The surface covered by the binder, a nanobody (VHH), lay on bacterial NADH-quinone oxidoreductase subunit C. It comprised a helical stretch bearing a tryptophan, leucines and charged residues, a short strand with an aspartate, and loops that mixed aliphatic side chains with an arginine. All structures and binding effects described here are computed estimates and await confirmation by experiment.

Target sequence: MKSSDPVVTRFKERFGDEILSVEEFRGQVAISVKSARVLDILRALRDDAECPFDMLADLTAVDYLRLDHPERFAVVYQLYSLLRNERIRIKAYVGEARCEIESAQALWGDANWLEREVWDLYGIRFLNHPDLRRILMPDNYTGHPLRKDYPLKGRGERSNFPKYTVEEPS

Starting nanobody: QLQLVESGGGLVQAGGSLRLSCTASGSIRYQGWFRQGPGKEREFVAYIHVRRGRAYYADSVKGRFTISRDNAKNTLYLQMNSLKSEDTAVYYCAAPFPDSSGDSVWGKGTRVTVSS

Residues are numbered sequentially along each chain, not by an antibody scheme, and all changes were made in the binder. In the starting model, binder Arg52 and Arg54 formed salt bridges with target Asp58, while binder Tyr30, Tyr47, Arg54 and Tyr56 surrounded target Glu117. Target Trp113, Ile135, Leu136 and Met137 supplied much of the nonpolar surface. This design was the initial running best.

## Variant 1: p.Pro98Thr

Binder Pro98, which only grazed target Trp113, was changed to threonine. Set against the running best, the variant was predicted to be a roughly equivalent binder and was not retained. Thr98 made no stable target contact, while binder Tyr30 gained packing on target Leu136 and lost its hydrogen bond to target Glu117. The proline apparently contributed little in this pose.

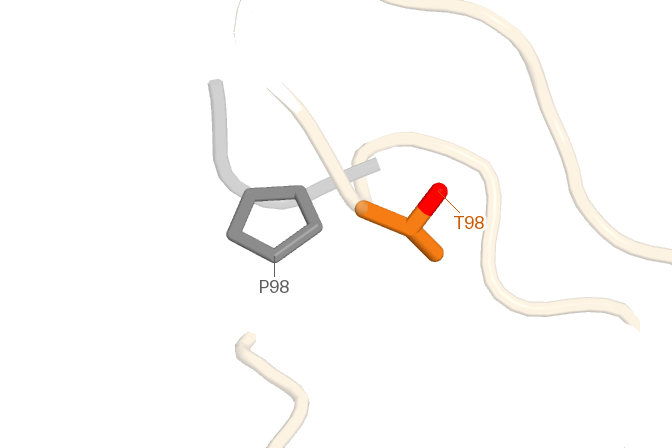
Close-up of p.Pro98Thr, with the old side chain in gray and the new one in orange; target residues, blue in close-ups, were too distant to be drawn. In every panel, a dashed line is a polar contact in that particular model; the text follows the consensus of the predictions, so the two can differ.

## Variant 2: p.Tyr30Ile and p.Pro98Phe

Binder Tyr30 became isoleucine and Pro98 became phenylalanine. The tyrosine had rested against target Trp113, Glu117 and Ile135 and hydrogen-bonded to Glu117; the proline had only brushed Trp113. If tested, the pair was expected to come out about level with the running best, which was kept.

In a shifted pose, both new residues met target Trp113, and Ile30 also reached target Leu136. Binder Tyr47 gained a hydrogen bond to target Glu117 as positions 30 and 56 lost theirs, and binder Arg29 and Asp103 formed salt bridges with target Asp110 and Arg133, respectively. Gains and losses may have cancelled.

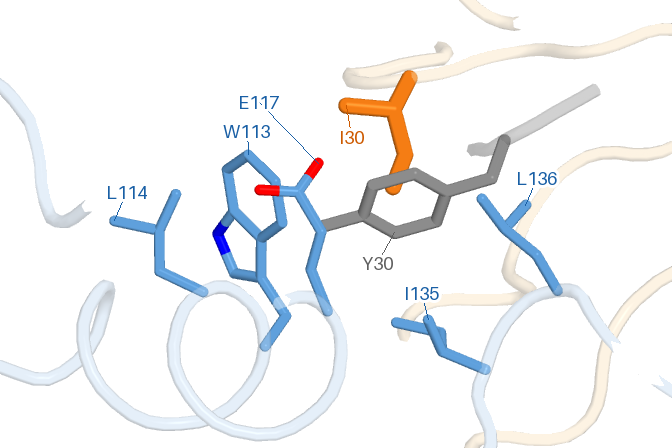
The p.Tyr30Ile change, with target Trp113, Leu114, Glu117, Ile135 and Leu136.

## Variant 3: p.Tyr30Met

Methionine was tried at binder Tyr30, removing the ring that lay against target Trp113 and Ile135 and the hydrogen bond to target Glu117. Modelled binding dropped, and the change was discarded. The variant could not be placed reliably on the target. A flexible side chain may have been a poor substitute for the ring, although variant 2 suggested that tyrosine was dispensable in some settings.

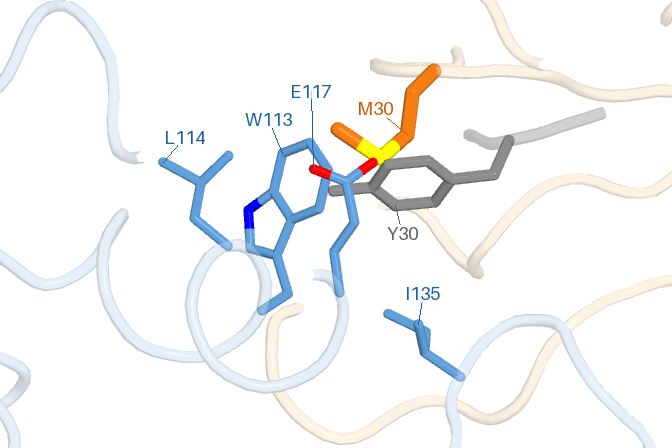
The p.Tyr30Met change, with target Trp113, Leu114, Glu117 and Ile135.

## Variant 4: p.Ala95Met

Binder Ala95, in marginal contact with target Leu136, was replaced by methionine. In the computational screen, this change was predicted to weaken binding, and it was not kept. No dependable pose emerged, so the cause was uncertain; the longer side chain may have lacked room beside the leucine.

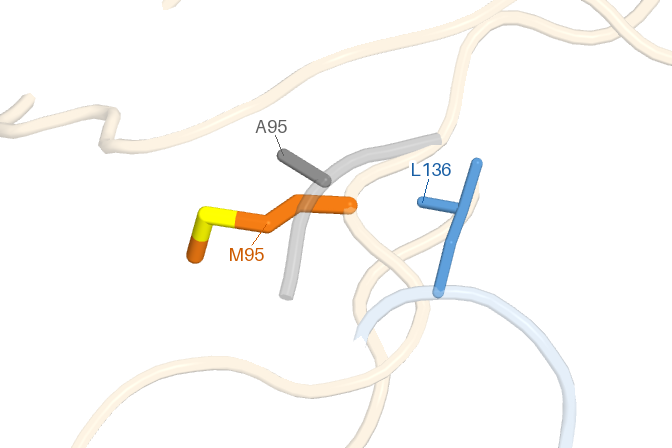
The p.Ala95Met variant laid onto the earlier design's pose, with target Leu136.

## Variant 5: p.Val105Ile

Binder Val105, which had no persistent contact with the target, was changed to isoleucine. Compared with the running best, the variant was modelled as an approximately equal binder and was not adopted. Ile105 likewise made no lasting contact, so the added carbon probably had nothing to engage.

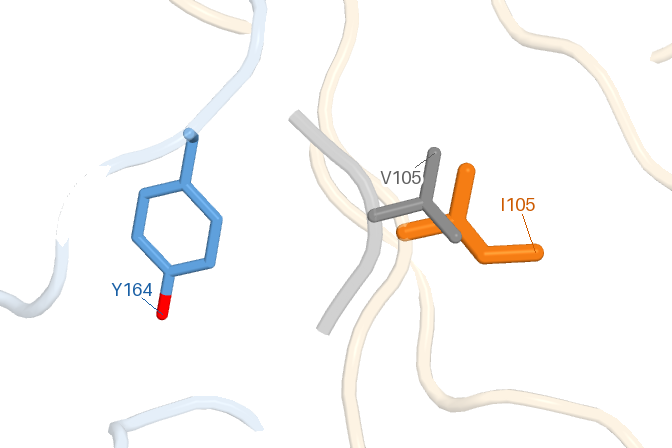
The p.Val105Ile change, with target Tyr164.

## Variant 6: p.Ser100Pro and p.Ser104Ala

Binder Ser100 became proline and Ser104 became alanine. The backbone of Ser100 had hydrogen-bonded to target Arg133, and Ser104 had lightly touched target Ile135 and Leu136. In a test, this variant was expected to fall behind the running best, and it was set aside. Its binding geometry was unresolved. The pair may have altered the shape of the binder's third antigen-binding loop (CDR3), but neither change could be blamed individually.

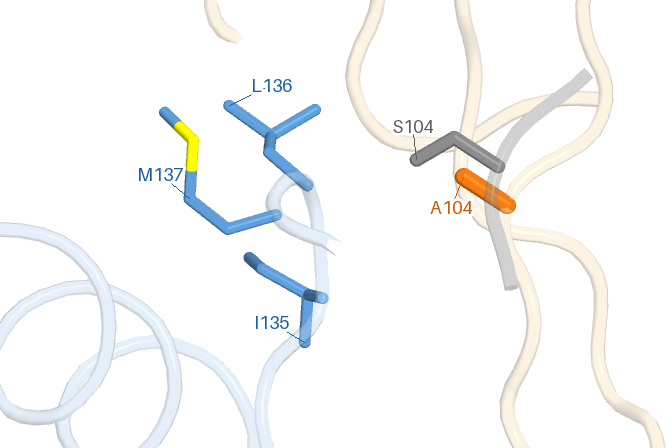
The p.Ser104Ala change, with target Ile135, Leu136 and Met137.

## Variant 7: p.Ser100Ile

Isoleucine was tried in place of binder Ser100, whose backbone had bonded to target Arg133. Binding fell, according to the model, and the serine was retained. No trustworthy pose was available to explain the result. One possibility was that a bulky, β-branched residue disfavored the backbone conformation that reached the arginine.

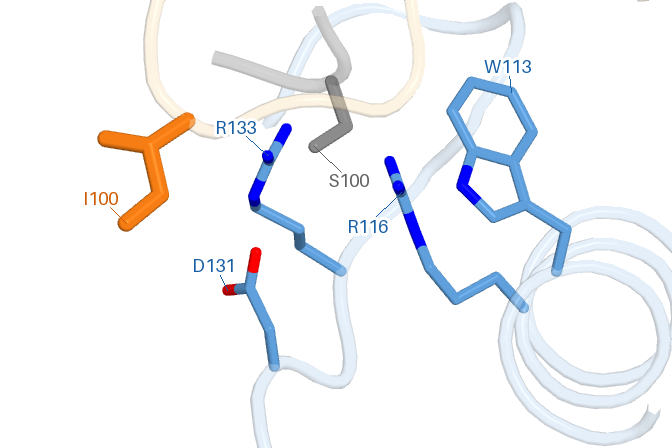
The p.Ser100Ile variant laid onto the earlier design's pose, with target Trp113, Arg116, Asp131 and Arg133.

## Variant 8: p.Tyr47Leu

Binder Tyr47, which lay against target Glu117, Leu121 and Leu136, was changed to leucine. The screen predicted weaker binding, and the change was rejected. The complex could not be modelled with confidence. Leucine is shorter than tyrosine and lacks its flat ring and hydroxyl, so it probably suited this partly acidic, partly aliphatic patch less well.

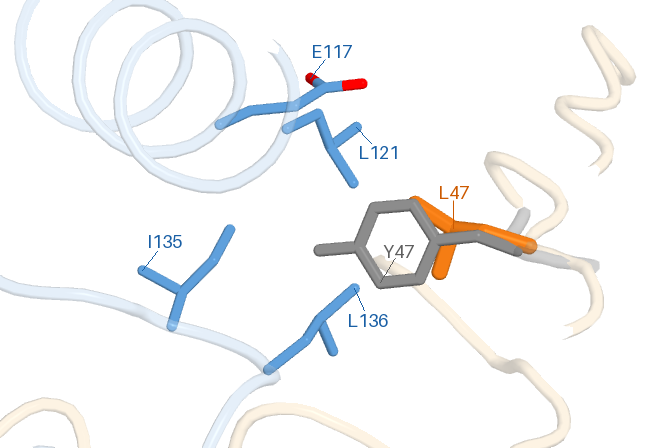
The p.Tyr47Leu change, with target Glu117, Leu121, Ile135 and Leu136.

## Variant 9: p.His49Asn

Binder His49, which scarcely reached target Leu114 and Glu117, was replaced by asparagine. Set against the running best, the variant was predicted to be a far stronger binder, and it became the new running best.

Asn49 hydrogen-bonded to target Glu117; its compact amide probably presented a donor to the carboxylate more favorably than the imidazole had. The pose also shifted, so that binder Pro98 packed against target Ile135 and made backbone hydrogen bonds to target Arg116 and Arg133. The large gain thus seemed to reflect both a local bond and better seating of CDR3.

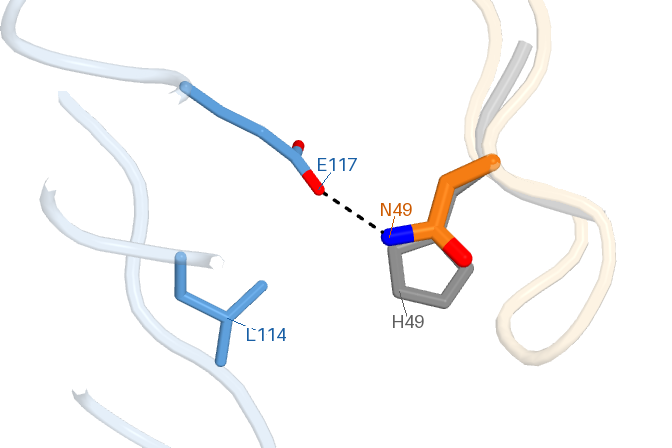
The p.His49Asn change, with target Leu114 and Glu117.

## Variant 10: p.Gln31Glu and p.Ser100Pro

With Asn49 in place, binder Gln31 became glutamate and Ser100 became proline. Gln31 had made no consistent target contact, whereas the Ser100 backbone had bonded to target Arg133. If assayed, the pair was expected to trail the running best, and it was not carried forward.

Glu31 only skimmed target Leu136, and Pro100 hardly touched target Arg133. As the pose moved, binder Tyr47 gained a hydrogen bond to target Asp120, but binder Pro98 lost its packing on target Trp113 and its bond to target Arg116. A looser CDR3 was a plausible cause, though the effects of the two changes were not separable.

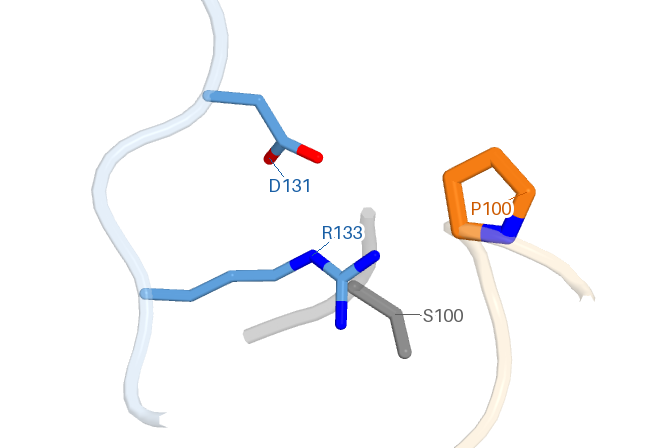
The p.Ser100Pro change, with the old binder laid onto the new pose beside target Asp131 and Arg133.

## Variant 11: p.Pro98Thr

Threonine was tried again at binder Pro98, which now packed against target Trp113 and Ile135 and bonded through its backbone to target Arg116 and Arg133. Computed binding declined, and the proline stayed. Thr98 held no stable contact in the shifted pose, and binder Asp103 came near the like-charged target Asp139. The same change had been about neutral in variant 1, presumably because the proline then had little to lose.

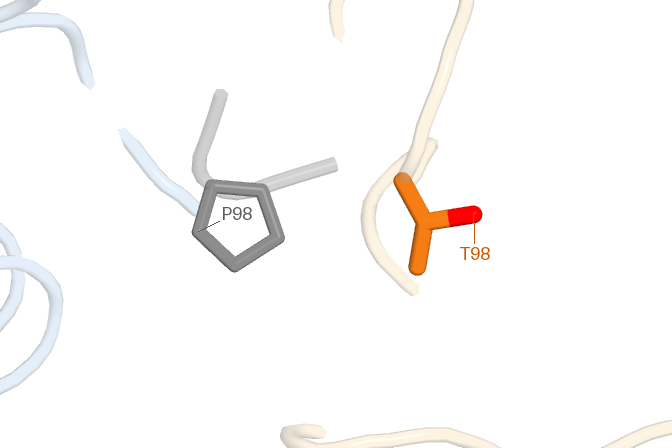
The p.Pro98Thr change, with the old binder laid onto the new pose and no target residue near enough to draw.

## Variant 12: p.Pro98Ser

Serine replaced binder Pro98, the partner of target Trp113, Arg116, Arg133 and Ile135. In the screen, this change was predicted to weaken binding, and it was dropped. Ser98 did not engage the target steadily, and new contacts between binder Tyr47 and target Asp120 in the altered pose evidently did not compensate. Both hydroxyl residues probably lacked the nonpolar ring and backbone restraint that proline supplied.

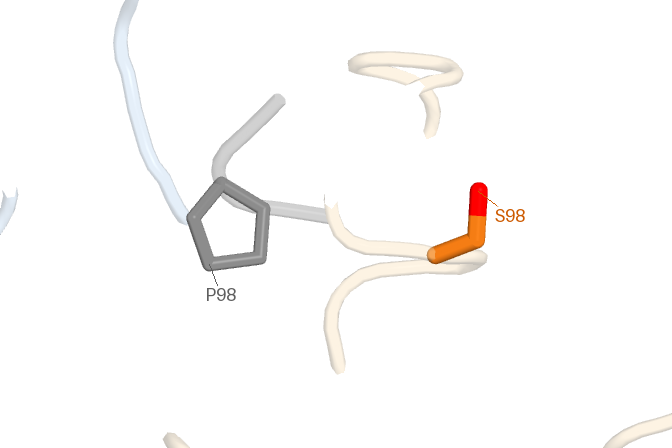
The p.Pro98Ser change, with the old binder laid onto the new pose and no target residue within drawing range.

## Variant 13: p.Arg51Gln and p.Tyr56His

Binder Arg51 became glutamine and Tyr56 became histidine. Arg51 had formed a salt bridge with target Asp110; Tyr56 had hydrogen-bonded to target Glu117 and covered target Leu121, Leu136 and Leu146. Relative to the running best, the variant was predicted to be a far weaker binder and was discarded.

Gln51 lost the salt bridge, while His56 kept the tyrosine's contacts except that with target Leu136. The pose shifted, and binder Pro98 lost its hold on target Trp113, Arg116 and Arg133. The missing charge, the smaller ring and the displaced CDR3 could each have contributed.

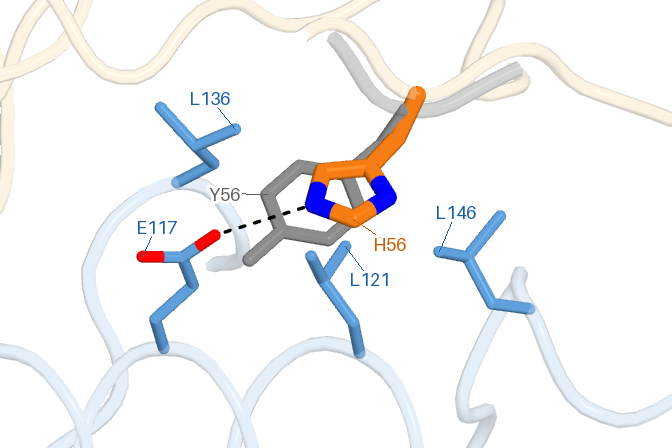
The p.Tyr56His change, with target Glu117, Leu121, Leu136 and Leu146.

## Variant 14: p.Pro98Ser and p.Ser104Ala

Binder Pro98 became serine and Ser104 became alanine. Pro98 had engaged target Trp113, Arg116, Arg133 and Ile135, while Ser104 had no regular partner on the target. If tested, the pair was expected to finish behind the running best, which therefore stood.

Ser98 again made no lasting contact, and Ala104 only brushed target Ile135 and Leu136. The shifted pose added a backbone hydrogen bond from binder Gly102 to target Arg133. Given variant 12, loss of the proline was the likelier cause.

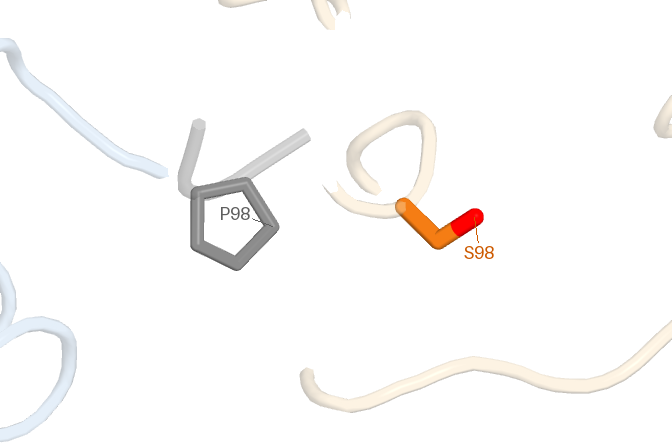
The p.Pro98Ser change, with the old binder laid onto the new pose; no target residue was close enough to appear.

## Variant 15: p.Pro96His and p.Ser100Pro

Histidine was tried at binder Pro96 together with proline at Ser100. Pro96 had rested on target Ile135 and Leu136, and the Ser100 backbone had bonded to target Arg133. Modelled binding rose, and the variant became the running best.

In the new pose, His96 packed against target Trp113 and Ile135. Pro100 lay on target Trp113 and made backbone hydrogen bonds to target Arg116 and Arg133, apparently taking over from binder Pro98, which let go of Trp113 and Arg116. Binder Tyr47 and Gly102 gained bonds to target Asp120 and Arg133, respectively, although binder Arg51 lost its salt bridge. Because p.Ser100Pro had also appeared in variants 6 and 10, any benefit from it probably depended on its companions; neither change was examined alone.

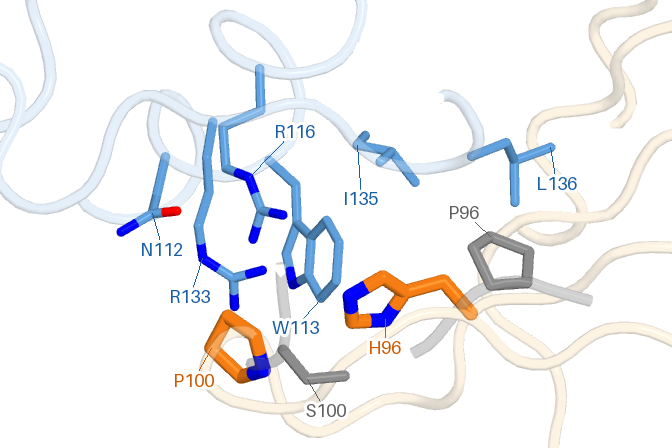
The p.Pro96His and p.Ser100Pro changes, with target Asn112, Trp113, Arg116, Arg133, Ile135 and Leu136.

## Variant 16: p.Phe97Gly

Binder Phe97, which made only glancing contact with target Trp113, was changed to glycine. The screen predicted stronger binding, and the change was carried forward. Gly97 also merely grazed the tryptophan, so the contacts did not explain the gain. Glycine may have eased the backbone geometry of CDR3.

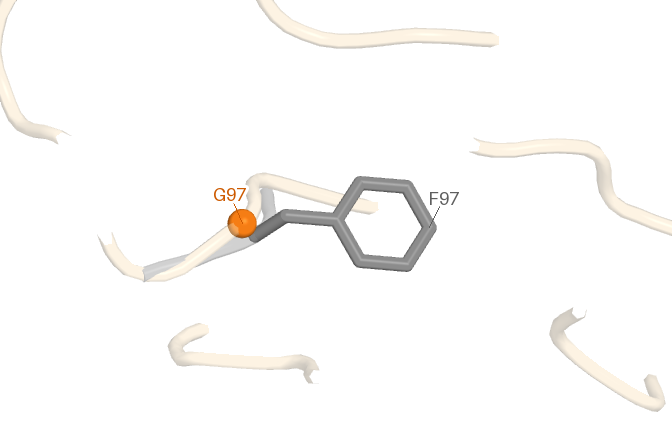
The p.Phe97Gly change, with no target residue close enough to be drawn.

## The best design and what the target favored

The best design overall carried p.His49Asn, p.Pro96His, p.Phe97Gly and p.Ser100Pro. It was predicted to bind far better than the starting nanobody, and its interface was modelled with confidence.

Final nanobody: QLQLVESGGGLVQAGGSLRLSCTASGSIRYQGWFRQGPGKEREFVAYINVRRGRAYYADSVKGRFTISRDNAKNTLYLQMNSLKSEDTAVYYCAAHGPDPSGDSVWGKGTRVTVSS

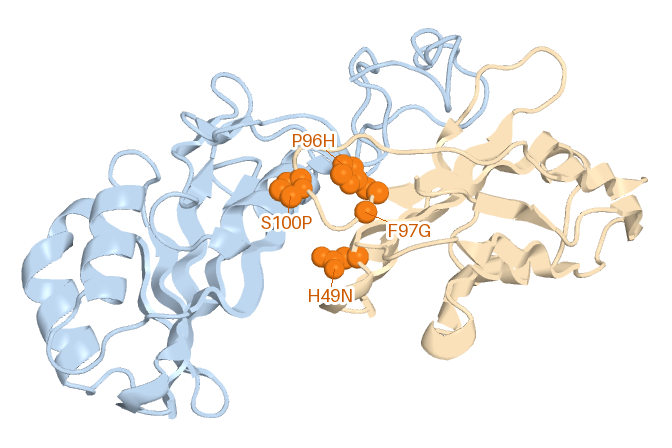
The whole final complex, with the target in pale blue, the binder in pale orange and the side chains that differ from the start as orange spheres.

The predictions favored hydrogen-bond donors and positive charges facing the target's acidic residues. Binder Tyr30, Asn49, Arg54 and Tyr56 converged on target Glu117, binder Tyr47 bonded to target Asp120, and binder Arg52 and Arg54, neither of which was varied, paired with target Asp58. A small amide at position 49 was the clearest single gain. Aromatic rings at binder positions 30, 34, 44, 47 and 56 covered the adjoining nonpolar surface.

In CDR3, the models favored a proline lying against target Trp113 with its backbone offered to target Arg116 and Arg133. In the best design this was binder Pro100, accompanied by His96 on target Trp113 and Ile135, glycine at position 97, and further bonds to target Arg133 from binder Ser101, Gly102 and Asp103.

The predictions disfavored methionine at binder positions 30 and 95, leucine at 47, isoleucine at 100, the combination of Gln51 and His56, and small polar replacements for a proline already engaged with the target. A contact gained in one place was often outweighed when the same variant loosened CDR3 from the target's tryptophan and arginines.